# Fitting a Nanobody to a Methionine on a Phage Protein Loop

A methionine on a surface loop is an inviting thing for a binder: long, flexible and oily, with no charge to satisfy. One such methionine sits at the center of the site studied here, on the YtkA-like domain-containing protein of Cellulophaga phage phiST. The binder is a nanobody, a single antibody domain that reaches its target mainly through three loops, CDR1, CDR2 and CDR3. Everything below is computed, structures and binding effects alike; none of these proteins has been made or tested.

Target sequence: MRKLILILSFLFISVGFDEVQDIQFVTATIYHAEEDQCNQDPSTTAFMYEIDMNDPYSDRIIAVSRDLLQAFPNESRVKIEGTRYDGIYTVRDKMNGRWTNKIDILINSDMAQGKWYKVKITRID

Starting nanobody: QVQLVESGGGLVQAGGSLRLSCAASGSISNIIFMGWYRQAPGKQRELVAAISDDGRTIYADSVKGRFTISRDNAKNTVYLQMNSLKPGDTAVYYCNLYTDTGDYNVRYWGQGTQVTVSS

Predicted structure:
């Protein structure tokens, strides 16, 4: 009686899915720290983050539309591709309820404005 | 169409306590947060404390452990309990309400209440 012991290494190379990063294609615009004509804007975002009002862009902040908050919650790190302002940002703000599938990039008032479609955003944290 | 009524300011000796209140009334949309800012003469207005609609709180570093923000959701009222007051806390304190109307976000400010801490 021959017993053949086959060591089947089930090498499924489970290609270690590093967990699939959340990737979405969105509309991107820019915004400024809000300044009202009669009063200073508060430096405090909707997620209660304190903006550096001397150089708001240095904080690398985006606001997201509310439909994006499950995938890109407060404090998540996000790579932006397809704008003048491509790079790595942190979600610190949220838009009012009328917007969907949109991000806003916080920039300084002297920086160029823009609007971009089909912008790739990737969660990288 | 929104009014903020502040109370509780005044003169107090160092080490004393004050409790500020701010009641919001009128046609109030979805609240993002309520909070307190302060401005001393010759300084920029700064955040003191804020409380979100879901109860999260933040504090300026200079007041952590001494001040406590709380709110009564049923009354749209925010409170600031200020303990262990220092002369550096002297300022006009402003209530702030931040709302989402669906179409845009709106900030409302109170008129301010003076807090003076004497040595």
């Amino acid at each position: 009686m021959r017993k053949l012991i086959l060591i089947l290494s089930f090498l499924f190379i489970s290609v270690g899915f590093d967990e699939v990063q959340d990737i979405q294609f969105v509309t991107a615009t820019i915004y400024h720290a809000e300044e009202d004509q009669c009063n200073q804007d508060p430096s405090t975002t909707a997620f209660m983050y304190e903006i550096d009002m001397n150089d708001p862009y240095s904080d690398r902040i985006i606001a997201v539309s509310r439909d994006l908050l499950q995938a890109f919650p407060n404090e998540s790190r996000v790579k932006i591709e397809g704008t003048r302002y491509d790079g790595i940002y942190t979600v610190r703000d949220k838009m009012n309820g009328r917007w969907t599938n949109k991000i806003d990039i916080l920039i300084n008032s002297d920086m160029a404005q823009g609007k971009w479609y089909k912008v790739k955003i990737t969660r990288i944290d | 169409q929104v009014q903020l009524v502040e109370s509780g300011g005044g003169l107090v000796q160092a080490g004393g306590s004050l409790r500020l209140s701010c009641a919001a009334s009128g046609s109030i949309s979805n609240i993002i947060f309520m909070g307190w800012y302060r401005q001393a003469p010759g300084k920029q207005r700064e955040l003191v404390a804020a409380i979100s609609d879901d109860g999260r709180t933040i504090y300026a570093d200079s007041v952590k452990g001494r001040f406590t923000i709380s709110r009564d959701n049923a009354k749209n009222t925010v409170y600031l309990q200020m303990n262990s007051l220092k002369p550096g806390d002297t300022a006009v304190y402003y209530c702030n309400l931040y709302t989402d109307t669906g179409d845009y976000n709106v900030r409302y400010w109170g008129q301010g209440t003076q807090v003076t801490v004497s040595s």

Residues are numbered sequentially along each chain as shown. The methionine is target Met48. In the starting model, binder Phe33 (CDR1) and Ser52, Arg56 and Ile58 (CDR2) all pack against it. Nearby, binder Ile32 and Tyr98 rest on target Ala46, while binder Asp100 forms a salt bridge with target Arg66. Each design below carries two swaps and is compared with the parent sequence, meaning the best design so far.

## CDR1 and the far end of CDR3

The first design combines Phe33Tyr with Arg107Gln. In the parent sequence, Phe33 packs on target Thr44 and Met48. Arg107, late in CDR3, packs on target Pro42 and its side chain hydrogen-bonds to the backbone of Thr44.

In the Phe33Tyr and Arg107Gln variant, the interaction with the target is predicted to be greatly weakened. The model does not settle on a reliable placement, so there are no new contacts to read. Tyrosine is only phenylalanine plus a hydroxyl, and the known contacts do not explain so large a loss. The parent sequence stays as it was.

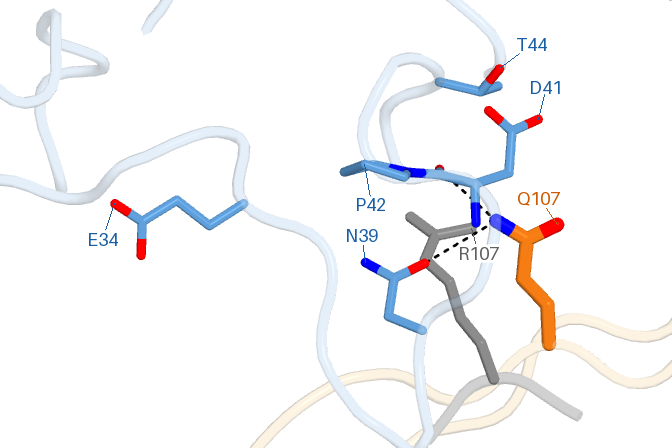
Arg107Gln, with the old side chain in gray, the new one in orange and target residues Glu34, Asn39, Asp41, Pro42 and Thr44 in blue. In every panel, a dashed line is a polar contact in that particular model; the description keeps to bonds found in a majority of the models.

The next design keeps Phe33 and pairs Arg107Gln with Asp103Ile. Asp103, in the middle of CDR3, only brushes target Asn96 and Arg98; Arg107 has the contacts just described.

The predicted affinity class for Asp103Ile with Arg107Gln is improved. Ile103 now packs on target Arg98, and its backbone hydrogen-bonds to Asn96 and Arg98. Gln107 pairs backbone to backbone with target Cys38, while its side chain hydrogen-bonds to Asn39 and to the backbone of Asp41. Neighboring binder residues join in: Tyr104 and Val106 pack on Cys38, and Asn105 on Asn96. Isoleucine probably helps by offering more nonpolar surface than aspartate, though the two swaps are not separated. Both are carried forward into the new parent sequence.

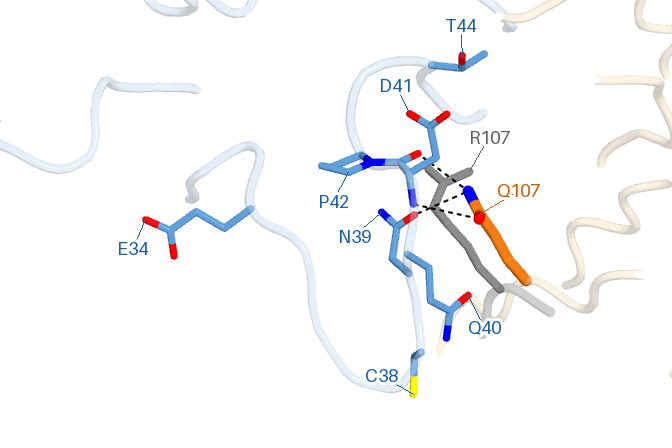
Arg107Gln in the design that also carries Asp103Ile, with target residues Glu34, Cys38, Asn39, Gln40, Asp41, Pro42 and Thr44.

## The patch around Met48

This design brings together Phe33Arg and Arg56Lys. Phe33 still packs on target Thr44 and Met48. Arg56, in CDR2, packs on Met48 and uses its side chain to hydrogen-bond to the backbone of target Phe47.

If Phe33Arg and Arg56Lys are engineered into this binder, the target is expected to find it a much looser partner. No dependable pose emerges. A likely reason is that Arg33 puts a positive charge where an aromatic ring had met the oily methionine. The parent sequence is unchanged.

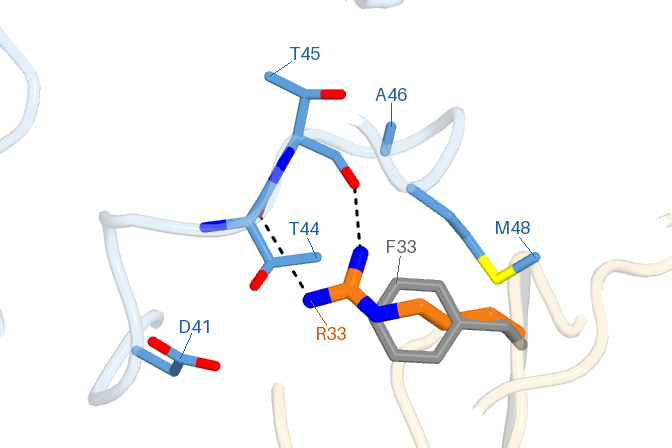
Phe33Arg, with target residues Asp41, Thr44, Thr45, Ala46 and Met48.

Phe33Tyr returns in the following design, now beside Asp53Gly. Phe33 has the same two partners as before, and Asp53, in CDR2, has no lasting contact with the target.

Together, Phe33Tyr and Asp53Gly leave the nanobody a much weaker binder, by prediction. The modelled complex is again too uncertain to show what either new residue does. With a mild change at 33 and no contact to lose at 53, the contacts give no explanation. Neither swap is kept.

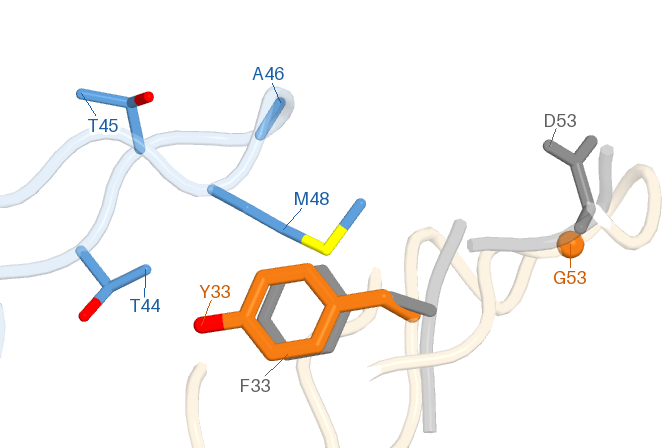
Phe33Tyr and Asp53Gly, with target residues Thr44, Thr45, Ala46 and Met48.

Another design places proline at the same CDR1 position, Phe33Pro, together with Val106Ser in CDR3. Phe33 packs on Thr44 and Met48; Val106 packs on target Cys38.

The Phe33Pro and Val106Ser variant should bind the target far less tightly than the parent sequence, according to the prediction. Its placement on the target is unreliable. Both swaps give up nonpolar bulk at a contact, which may be the cause, but their shares cannot be told apart. The parent sequence stands.

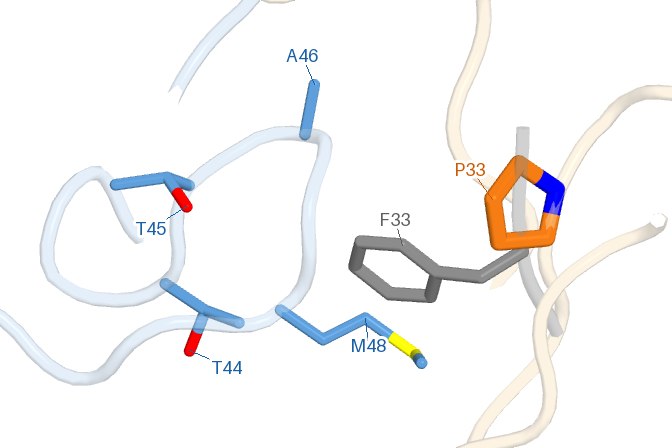
Phe33Pro, laid onto the earlier design's pose, with target residues Thr44, Thr45, Ala46 and Met48.

## Ala46, Lys94 and the turn of CDR3

Attention moves one residue along CDR1 with Ile32Arg, paired with Tyr104Leu. Ile32 packs on target Ala46 and Lys94, and Tyr104 packs on target Cys38.

In the Ile32Arg and Tyr104Leu variant, the interaction with the target is predicted to be greatly weakened, with no trustworthy pose. Arginine brings charge to a spot where isoleucine made a nonpolar contact with Ala46, a plausible source of trouble. The design is set aside.

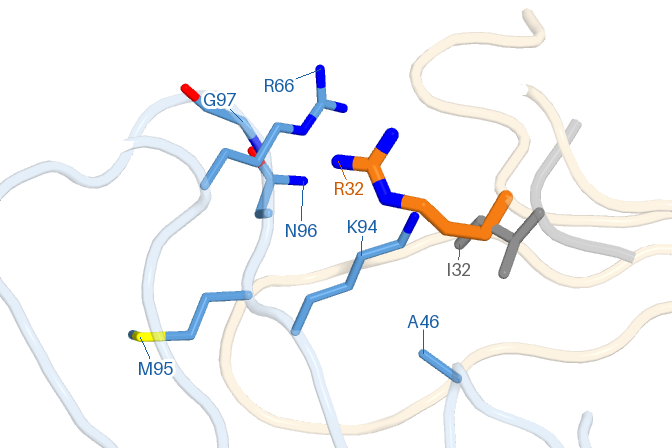
Ile32Arg, with target residues Ala46, Arg66, Lys94, Met95, Asn96 and Gly97.

Phe33Arg then appears with a new companion, Gly102Pro. Phe33 packs on Thr44 and Met48, while Gly102, in CDR3, pairs backbone to backbone with target Arg98.

The predicted affinity class for Phe33Arg with Gly102Pro is badly compromised. The model finds no firm arrangement. Proline has less capacity for backbone hydrogen bonding than glycine, which may cost the pairing with Arg98, but Arg33 could be equally to blame. The parent sequence remains.

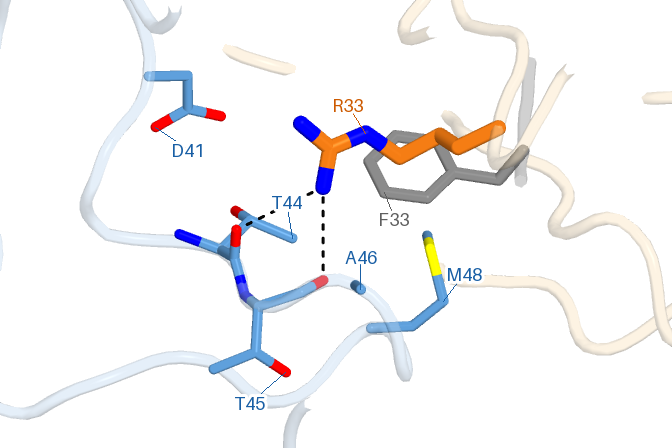
Phe33Arg in the design that also carries Gly102Pro, with target residues Asp41, Thr44, Thr45, Ala46 and Met48.

## CDR3 alongside Asn96 and Arg98

The next design joins Asp100Pro and Gln107Ser. In the current parent, Asp100 packs on target Asn96 and its side chain hydrogen-bonds to the backbone of Gly97. Gln107 pairs with Cys38 through its backbone and reaches Asn39 and the backbone of Asp41 through its side chain.

If Asp100Pro and Gln107Ser are engineered into this binder, the target is expected to find it a much looser partner. The contacts of the new residues cannot be resolved. Proline has no acidic group to replace aspartate's hydrogen bond, a probable part of the loss. Nothing is carried forward.

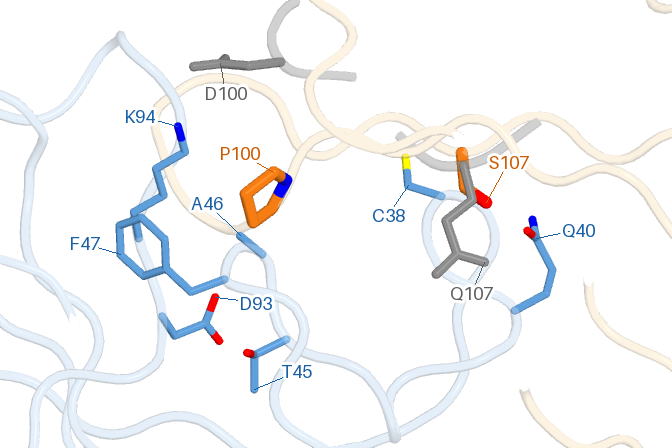
Gln107Ser and Asp100Pro, laid onto the earlier design's pose, with target residues Cys38, Gln40, Thr45, Ala46, Phe47, Asp93 and Lys94.

Ile103Asp restores the original residue at position 103, here alongside Tyr104Pro. Ile103 packs on target Arg98 and hydrogen-bonds through its backbone to Asn96 and Arg98; Tyr104 packs on Cys38.

Ile103Asp and Tyr104Pro leave a much weaker binder, the model predicts, and one without a clear pose. The loss of both nonpolar contacts, from isoleucine and from the tyrosine ring, may account for it. The parent sequence keeps Ile103 and Tyr104.

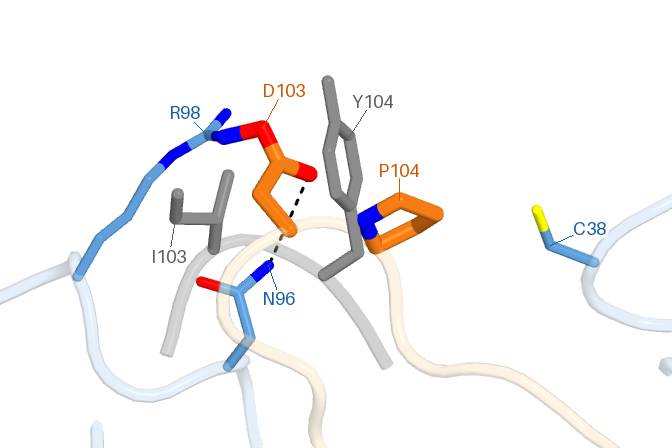
Ile103Asp and Tyr104Pro, with target residues Cys38, Asn96 and Arg98.

A gentler change at the same position, Ile103Val, comes with Ile32Asp. Ile32 packs on Ala46 and Lys94, and Ile103 has the contacts just given. Aspartate at 32 would carry a charge opposite to that of Lys94.

The Ile32Asp and Ile103Val variant should, by prediction, bind the target far less tightly than the parent sequence. Its pose is not dependable. As with arginine at this position, a charge replaces nonpolar surface against Ala46, and that is the likelier culprit, though valine's effect is not isolated. The parent sequence is retained.

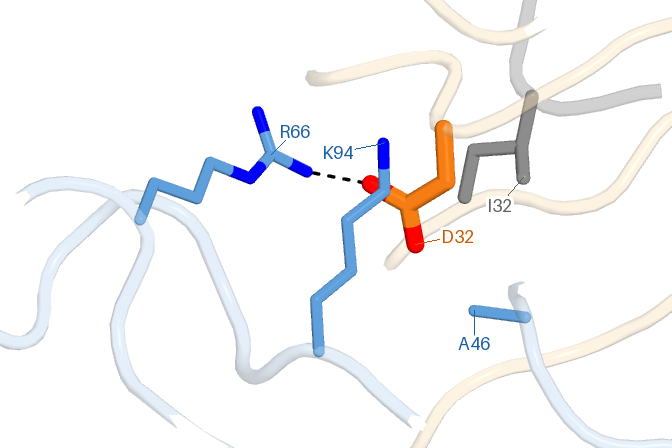
Ile32Asp, with target residues Ala46, Arg66 and Lys94.

Next come Tyr98His and Ile103Phe. Tyr98 opens the CDR3 contact by packing on target Ala46, and Ile103 is as before.

In the Tyr98His and Ile103Phe variant, the interaction with the target is predicted to be greatly weakened. This time the contacts can be read. Phe103 keeps everything Ile103 had, but His98 leaves Ala46 and only grazes Thr44. Elsewhere, Ile32 loses Lys94 and Tyr104 loses Cys38. Histidine is smaller and more polar than tyrosine, which probably suits Ala46 less well. Both swaps are dropped.

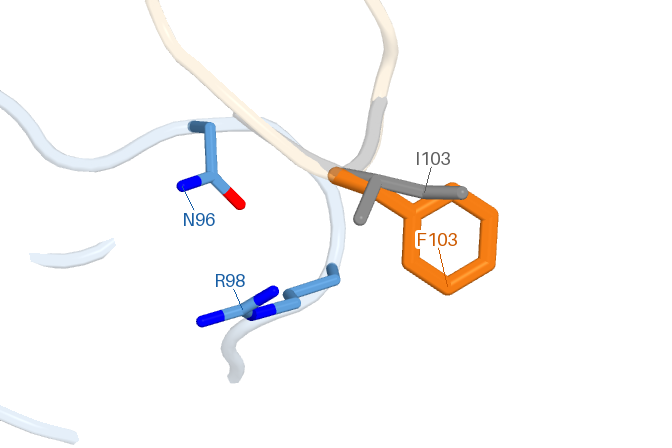
Ile103Phe, with target residues Asn96 and Arg98.

## From Met48 to Arg98

Phe33Tyr is seen once more, now with Thr99Ile. Phe33 packs on Thr44 and Met48; Thr99, in CDR3, has no steady target contact.

The predicted affinity class for Phe33Tyr with Thr99Ile is improved. Tyr33 packs on the same two residues, and Ile99 still touches nothing steadily. Binder Tyr37 trades its hydrogen bond to target Thr44 for one to Asp41, while Leu47 loses its packing on Glu50 and Gln107 its packing on Asn39. This mixed account does not really explain the gain. It does show that tyrosine at 33 can be accommodated, so the earlier failures cannot be pinned on that swap alone. Tyr33 and Ile99 join the parent sequence.

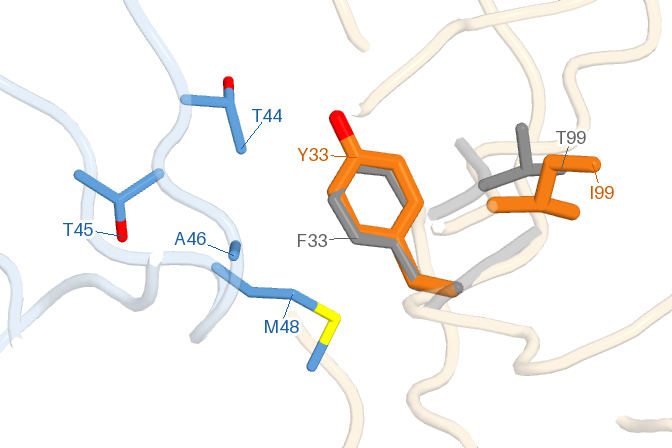
Phe33Tyr and Thr99Ile, with target residues Thr44, Thr45, Ala46 and Met48.

The design that follows holds Thr57Ile and Gly102Tyr. Thr57, in CDR2, only skims target Met48, and Gly102 pairs backbone to backbone with Arg98.

If Thr57Ile and Gly102Tyr are engineered into this binder, the target is expected to find it a tighter partner. Ile57 still does no more than skim Met48. Tyr102 keeps the backbone pairing, extends it to Gly97, and packs on both Gly97 and Arg98. An aromatic ring where glycine had no side chain is the likely benefit, though Thr57Ile was not tested apart. Both swaps are carried forward.

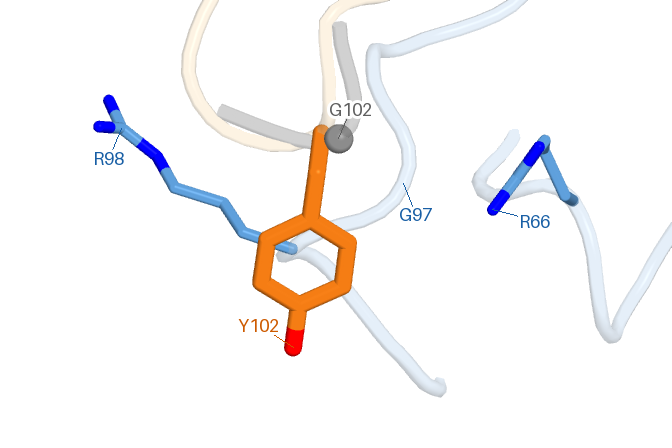
Gly102Tyr, with target residues Arg66, Gly97 and Arg98.

## CDR3 between Cys38 and Arg66

Tyr102Asp and Gln107His are introduced together. Tyr102 has the pairing and packing just described; Gln107 pairs with Cys38 through its backbone and hydrogen-bonds to Asn39 through its side chain.

Tyr102Asp and Gln107His leave a much weaker binder, by prediction, and its pose is too vague to interpret. Aspartate could in principle attract Arg98, but it lacks the ring that packed there, which may matter more. The parent sequence is untouched.

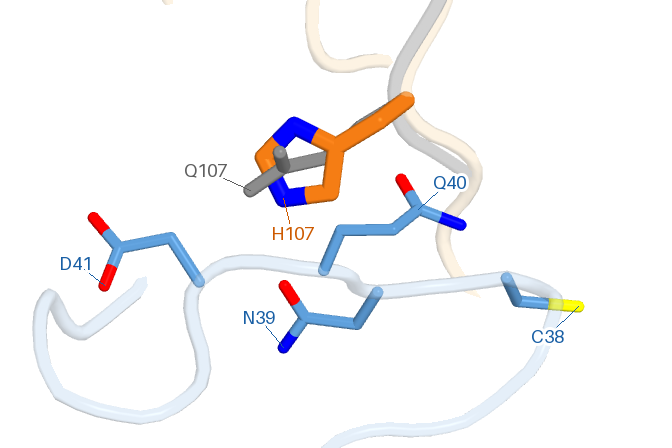
Gln107His, laid onto the earlier design's pose, with target residues Cys38, Asn39, Gln40 and Asp41.

Ile103Phe comes back with a different partner, Tyr98Pro. Tyr98 packs on Ala46, and Ile103 now hydrogen-bonds through its backbone to Asn96 alone.

The Tyr98Pro and Ile103Phe variant should bind the target far less tightly than the parent sequence, the prediction says. No reliable contacts can be listed. Proline, like histidine before it, cannot supply tyrosine's large ring against Ala46, which fits the loss without proving its cause. The design is not kept.

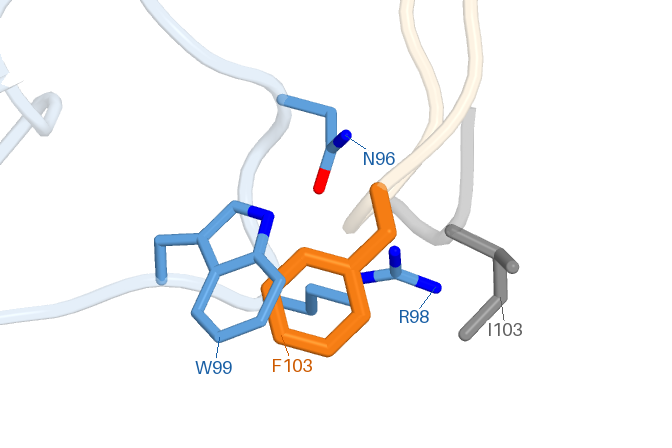
Ile103Phe, laid onto the earlier design's pose, with target residues Asn96, Arg98 and Trp99.

Asp100Gly is combined with Ile103Tyr. Asp100 forms a salt bridge with target Arg66, packs on Asn96 and hydrogen-bonds to the backbone of Gly97. Ile103 holds Asn96 through its backbone.

In the Asp100Gly and Ile103Tyr variant, the interaction with the target is predicted to be greatly weakened. Gly100 barely meets Arg66, while Tyr103 hydrogen-bonds through its backbone to Asn96 and Arg98. New contacts do appear: Arg56 with Glu75, Asn105 with Arg66, and Gln107 with the backbone of Gln40. Trp109, however, stops packing on Gln40. Glycine has no charge to offer Arg66, and the new contacts evidently do not make up the difference. The parent sequence holds.

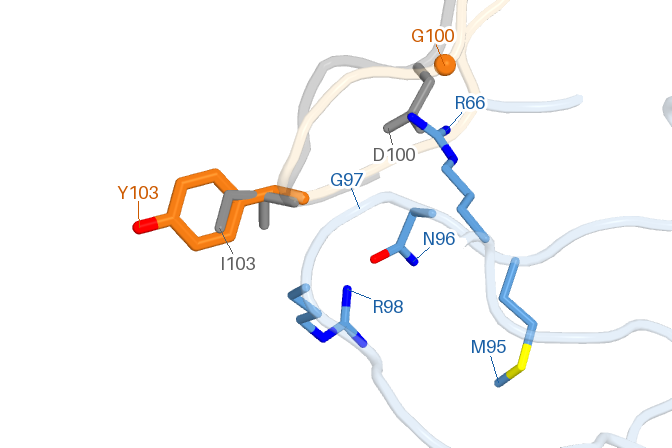
Asp100Gly and Ile103Tyr, with target residues Arg66, Met95, Asn96, Gly97 and Arg98.

## The finished interface

The overall best is therefore the parent sequence with Phe33Tyr, Thr57Ile, Thr99Ile, Gly102Tyr, Asp103Ile and Arg107Gln. It is predicted to bind far better than the starting nanobody, and its modelled pose is a confident one.

Final nanobody: QVQLVESGGGLVQAGGSLRLSCAASGSISNIIYMGWYRQAPGKQRELVAAISDDGRIIYADSVKGRFTISRDNAKNTVYLQMNSLKPGDTAVYYCNLYIDTYIYNVQYWGQGTQVTVSS

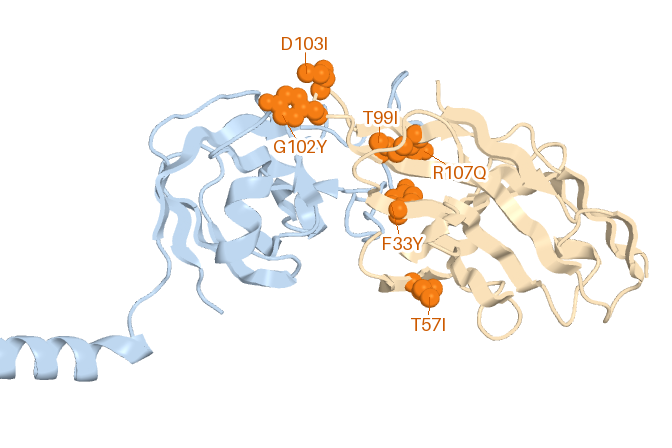
The whole final complex, with the target in pale blue, the binder in pale orange and the side chains that differ from the start as orange spheres.

## What this target wants from a binder

Around Met48 and Thr44, the predictions favor an aromatic residue at binder position 33. Phenylalanine and tyrosine both work in some setting, while every design with arginine or proline there fares badly. Ser52, Arg56 and Ile58 complete the contact with Met48.

Against Ala46, they favor nonpolar isoleucine at 32 and the broad ring of tyrosine at 98. Avoid charge at 32, whichever its sign. Histidine and proline at 98 both do poorly, though each was tried only with Ile103Phe.

Near Arg66, keep an acid at 100. Near Gly97 and Arg98, tyrosine at 102 looks useful, and isoleucine is the safest choice at 103, although each later change there had a partner that may share the blame. Beside Cys38, keep Tyr104 and Val106, and keep glutamine at 107, where it also reaches Asn39.

Two cautions remain. The gains linked to positions 57 and 99 have no clear basis in the contacts. And since swaps always came in pairs, these lessons are strongest where different pairings point the same way, as they do at positions 32 and 33.